Engineer: How does a small protein grip a surface that mixes an exposed strand edge, greasy side chains and scattered charges? The target is an Aspergillus xylose isomerase-like TIM barrel domain-containing protein.

Its sequence is: MLPASCSPPISTDDGFIEESHRAGGPNLCGFPSVFCGTISVEECPMEDIWTIATKWDIKIITFYMGNFKPRFELSKEPTPTLRLRAPNKSKTHWLEAAREIYQRLCEDGLHIAVEILDESYDFLSNI

The starting 64-residue minibinder is: MGFVLELQNYDLSVEEFAEIWKKFLELRREIEEEFKKEGIPKGTIRPFHYNVEGNDIEIIAILQ

Analyst: Every structure here, and every gain, loss or tie, is computed rather than measured.

Engineer: The first trial changes the binder's first strand: V to I at position 4 and E to Q at position 6. V4 touches target Y64 and F123; E6 touches target T62 and pairs with R85. Does predicted binding go down?

Analyst: No, it goes up, making this the current lead. I4 rests on target Y64, and Q6 hydrogen-bonds to T62 and R85. Those bonds may outweigh the lost salt bridge, but either replacement could be responsible.

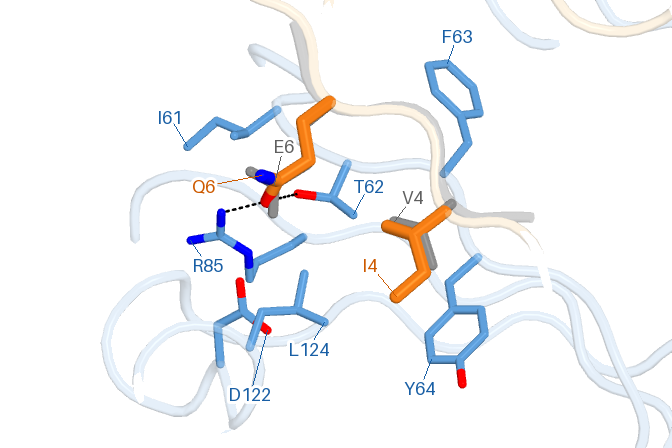
V to I at position 4 and E to Q at position 6 near target T62, Y64 and R85, with old side chains gray, new ones orange and target residues blue. Dashes in these pictures mark polar contacts in a single prediction; the description keeps to bonds found in a majority of the models.

Engineer: Next, in the first helix, F to V at position 17 and L to M at position 25. F17 sits against target M46, W50 and F63; L25 grazes V41 and E42. Is predicted binding better, worse or the same?

Analyst: Far worse. V17 reaches only target W50, while M25 stays peripheral. Valine probably underfills the hydrophobic patch.

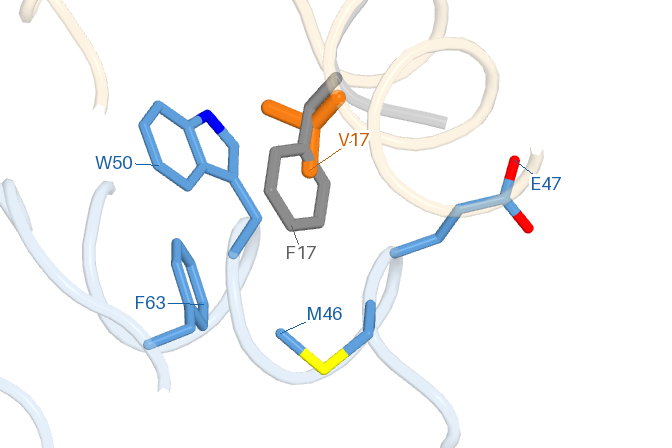
F to V at position 17, beside target M46, W50 and F63.

Engineer: Take G to P at position 2, F to Y at position 17 and Q to A at position 64. G2 skims target F35 and T38, F17 covers that patch, and Q64 touches F35. Is complex formation favoured?

Analyst: Strongly disfavoured in the prediction, with no reliable placement of the binder. Proline may distort the first strand, but no contacts are available to show the cause.

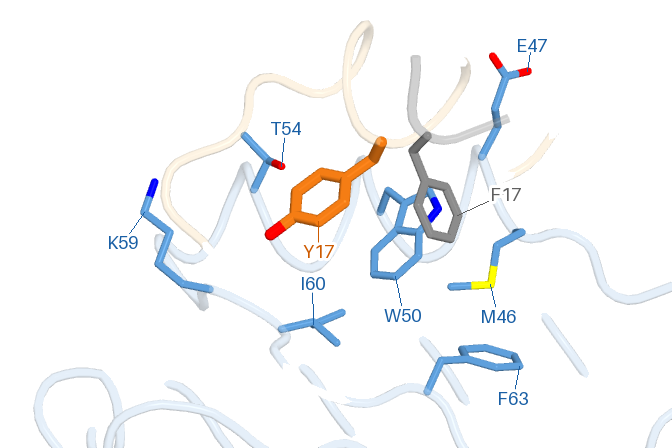
F to Y at position 17, near target M46, W50 and F63.

Engineer: Consider Q to R at position 6, F to A at position 17 and I to K at position 45. Q6 bonds to target T62 and R85, F17 covers its patch, and I45 meets target I127. Is the binder less effective?

Analyst: Yes, far less, as modelled. R6 pairs with target D122 but approaches the positive R85, A17 retains only W50, and K45 hardly reaches I127. Repulsion and lost packing may both contribute.

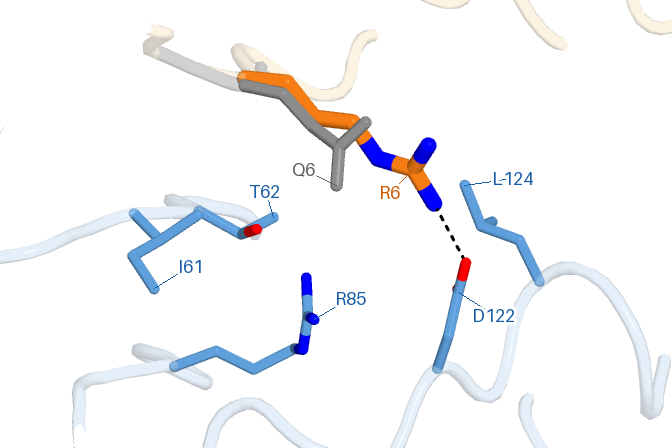
Q to R at position 6, near target R85 and D122.

Engineer: Now F to V at position 3 and Q to E at position 64. F3 brushes target F63, Y64 and M65; Q64 touches F35. Does this outperform the current lead?

Analyst: No, it is predicted to underperform. V3 loses target M65, and E64 trades F35 for a hydrogen bond to G37's backbone. Valine might also support the binder's own fold less well.

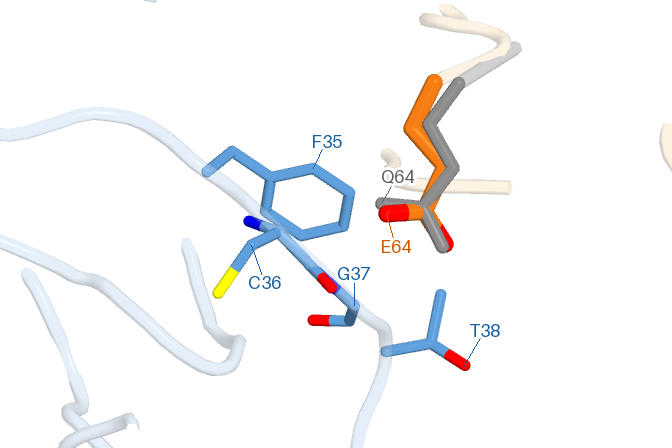
Q to E at position 64, beside target F35 and G37.

Engineer: Suppose F to I at position 3, V to L at position 14 and I to T at position 45. F3 brushes the target's strand, V14 touches target E47 and W50, and I45 meets I127. True or false: this costs binding?

Analyst: False; predicted binding is retained. I3 stays marginal, L14 keeps target E47, and T45 has no lasting contact. These positions seem somewhat tolerant.

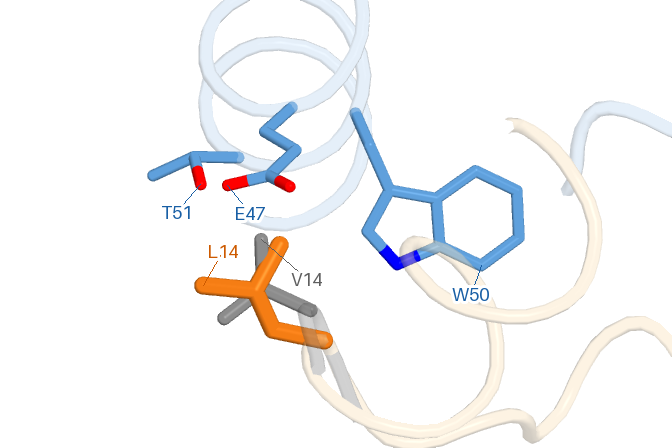
V to L at position 14, beside target E47 and W50.

Engineer: What about G to L at position 2, where glycine only skims target F35 and T38? Does predicted binding fall?

Analyst: No, it rises, and this becomes the current lead. L2 nestles against target F35, Y64 and I127, probably burying greasy surface that glycine cannot cover. This gain belongs to a single replacement.

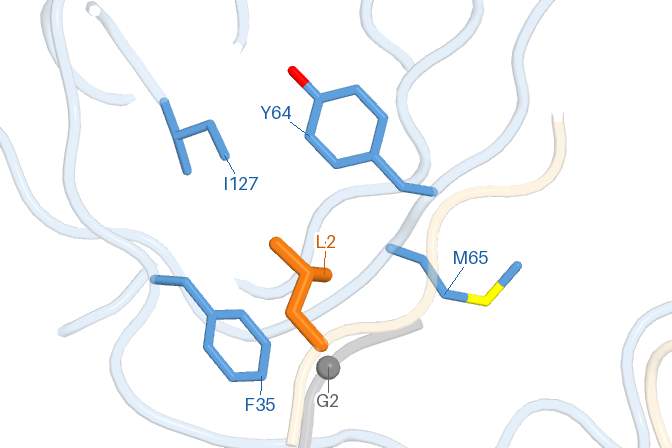
G to L at position 2, among target F35, Y64 and I127.

Engineer: Next come L to D at position 5, I to W at position 62 and Q to F at position 64. L5 contacts target F63 by backbone and side chain, I62 grazes target L124 and I127, and Q64 touches F35. Better, worse or the same?

Analyst: Far worse, by prediction. D5 keeps both kinds of contact, W62 meets target F35 and F123, and F64 meets F35 and G37. Burying a charge against F63 is a plausible cost.

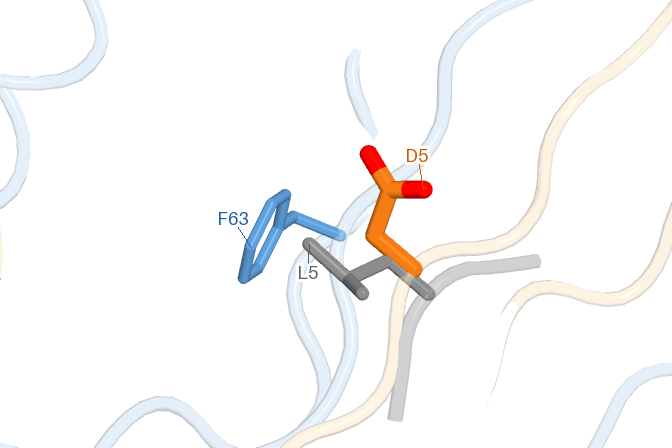
L to D at position 5, beside target F63.

Engineer: Take I to A at position 4 and S to I at position 13. In the current lead, I4 touches target Y64 and F123, and S13 brushes W50. Is complex formation favoured or disfavoured?

Analyst: Neither; the prediction is about level. A4 keeps target F123 and I13 remains marginal, so bulk at position 4 seems dispensable here.

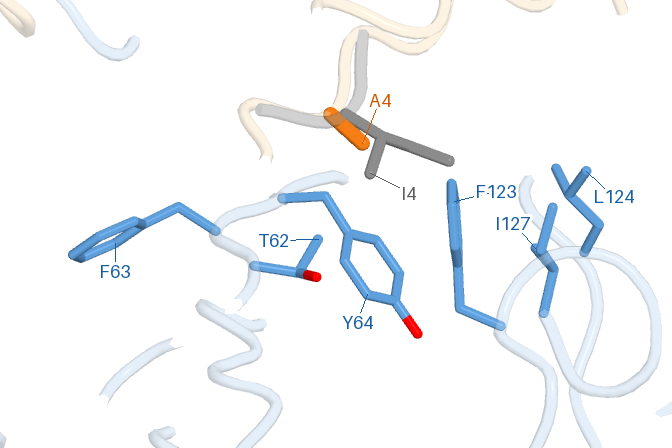
I to A at position 4, near target Y64 and F123.

Engineer: Consider L to P at position 2, L to E at position 5 and I to A at position 62. L2 touches target F35, Y64 and I127, L5 lies along F63, and I62 grazes L124 and I127. Is the binder less effective?

Analyst: Yes, predicted to be far less so, with no trustworthy binding arrangement. Proline in the strand and charge beside target F63 are both suspects.

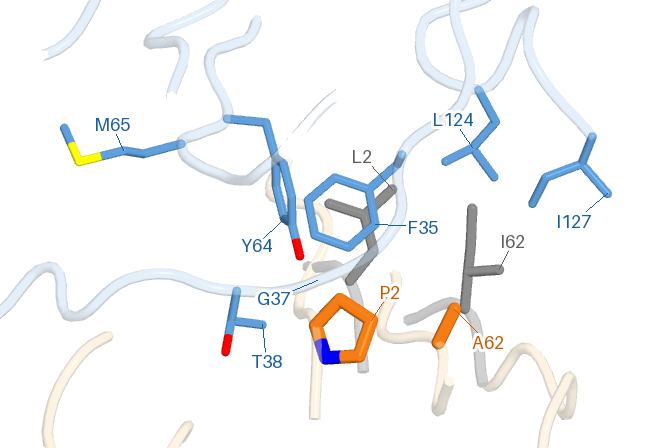
L to P at position 2 and I to A at position 62, near target F35, Y64 and I127.

Engineer: Now L to H at position 7 and W to F at position 21. L7 touches target W50, I61 and F63; W21 touches M46, F63 and M65. Does this beat the current lead?

Analyst: No, it is predicted to underperform. H7 keeps its backbone bond to target I61 and adds a bond to target I60's backbone, but loses F63. F21 swaps target M65 for V41. A more polar residue and a smaller ring may cover this patch poorly.

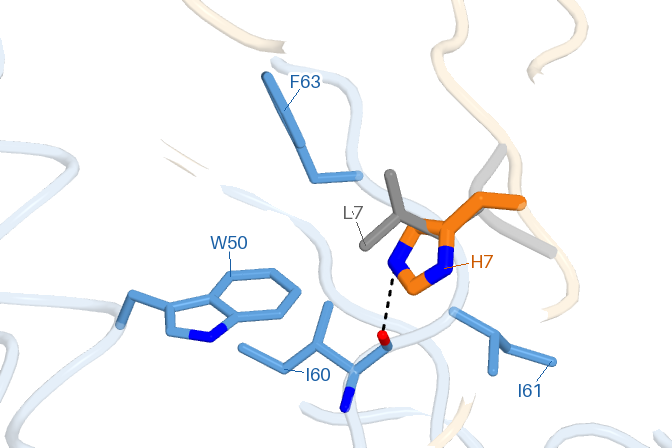
L to H at position 7, near target W50, I60, I61 and F63.

Engineer: Suppose L to W at position 2 and Y to E at position 10. L2 touches target F35, Y64 and I127; Y10, in a loop, touches K59 and I61. True or false: this costs binding?

Analyst: True, predicted binding is lost. Both new residues keep the same partners, so the contacts do not explain it.

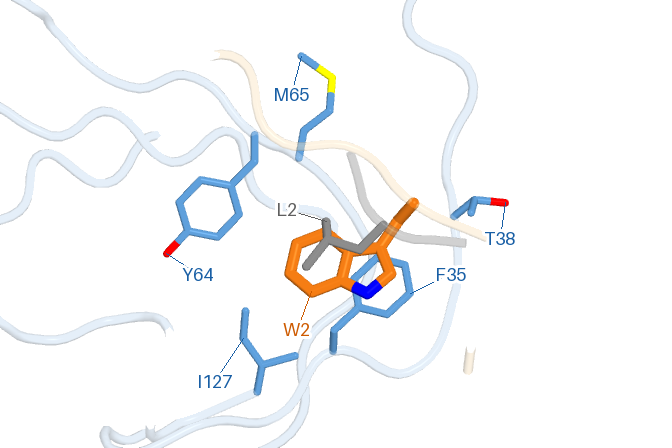
L to W at position 2, among target F35, Y64 and I127.

Engineer: What about Q to M at position 64, which touches target F35? Does predicted binding drop?

Analyst: No, it stays level. M64 also touches target F35, suggesting that the binder's tip gains little from a greasier side chain.

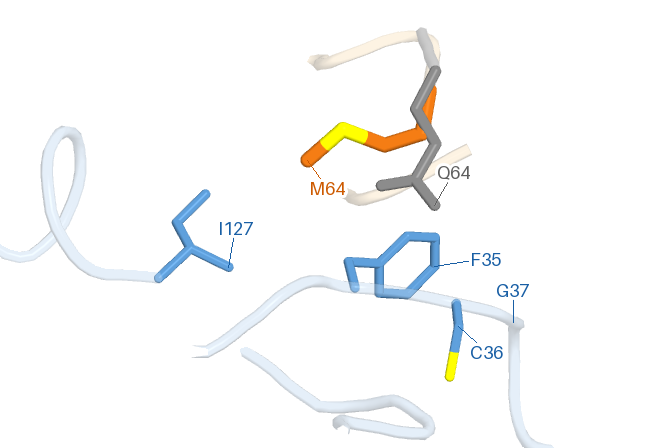
Q to M at position 64, beside target F35.

Engineer: Next are Y to P at position 10, R to S at position 28 and K to R at position 37. Y10 touches target K59 and I61, R28 touches V41, and K37 has no lasting contact. Better, worse or the same?

Analyst: Better, by prediction, so all three enter the current lead. P10 keeps tyrosine's partners, neither S28 nor R37 holds the target, and binder D11 settles against target K59. Proline may stiffen the loop, though its share is uncertain.

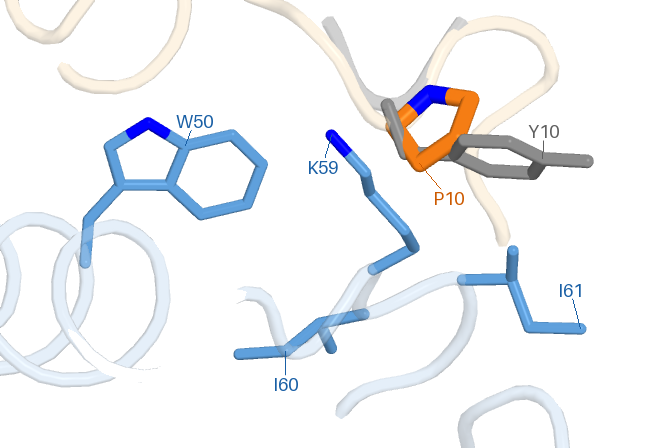
Y to P at position 10, beside target K59 and I61.

Engineer: Take I to D at position 62, which grazes target L124 and I127. Is complex formation favoured?

Analyst: It is predicted to be about unaffected. D62 only brushes target I127, so its charge probably stays exposed to water.

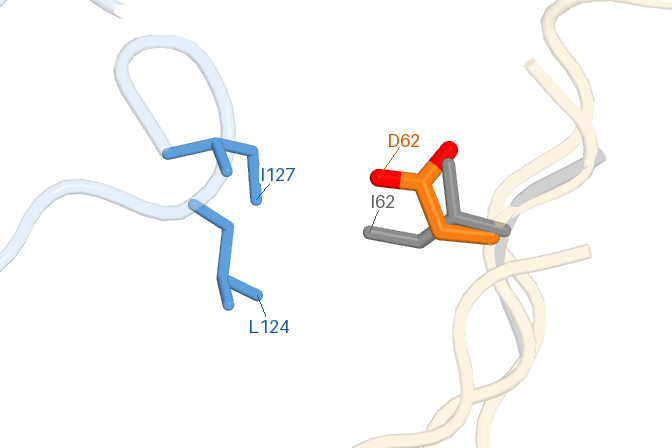
I to D at position 62, near target L124 and I127.

Engineer: Consider L to A at position 2, F to Y at position 17 and Q to F at position 64. L2 touches target F35, Y64 and I127, F17 touches M46, W50 and F63, and Q64 touches F35. Is the binder less effective?

Analyst: Yes, as modelled. A2 keeps only target F35, Y17 loses M46, and binder L7 and L12 leave W50. F64 spreads from target F35 to T38, apparently without compensating.

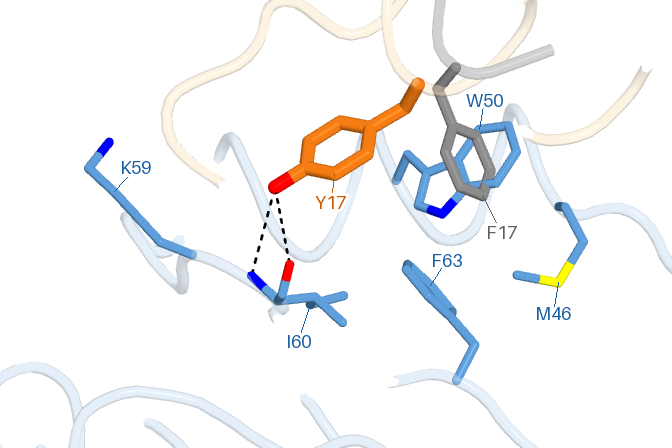
F to Y at position 17, beside target M46, W50 and F63.

Engineer: Now L to F at position 2, I to Q at position 4 and F to W at position 17. L2 and F17 sit as before, and I4 touches target Y64 and F123. Does this outperform the current lead?

Analyst: No, it is predicted to fall far short. F2 loses target I127, and Q4 trades F123 for T62. W17 keeps its partners and bonds to M46's backbone, but binder W21 loses F63 and Q6 loses its bond to R85. Larger rings may displace their neighbours.

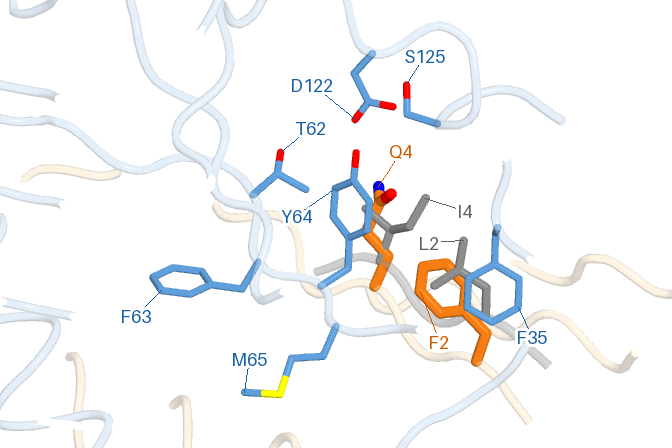
I to Q at position 4 and L to F at position 2, near target F35, T62 and Y64.

Engineer: Which design is best overall?

Analyst: The one carrying L2, I4, Q6, P10, S28 and R37, predicted to bind far better than the start, with a confidently modelled interface.

Its sequence is: MLFILQLQNPDLSVEEFAEIWKKFLELSREIEEEFKREGIPKGTIRPFHYNVEGNDIEIIAILQ

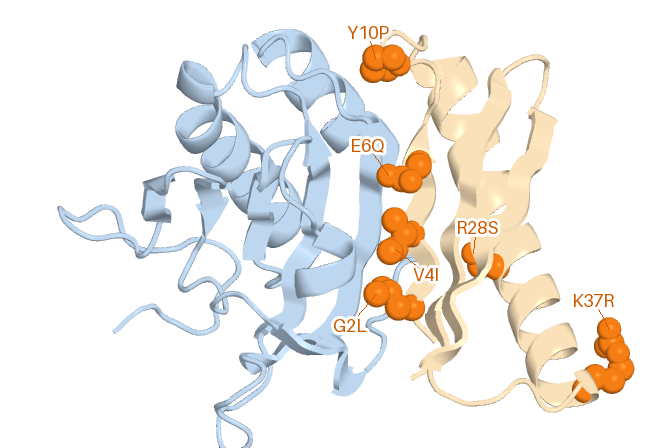
The final complex, with the target pale blue, the binder pale orange and side chains that differ from the start as orange spheres.

Engineer: What does this target want?

Analyst: The predictions favor a binder strand whose L5 and L7 pair with the backbone of target F63 and I61, with binder F17 and W21 covering the hydrophobic patch around target M46, W50 and F63. Every variant replacing F17 fares worse, though each carries other replacements too.

They also favor leucine at position 2 against target F35, Y64 and I127, a small or medium hydrophobic residue at 4, glutamine at 6 facing target T62 and R85, and a P10 and D11 loop beside K59. Binder positions 62 and 64 allow some variation. On the evidence of combined replacements, avoid proline or large rings at 2, acids at 5, arginine at 6 and histidine at 7.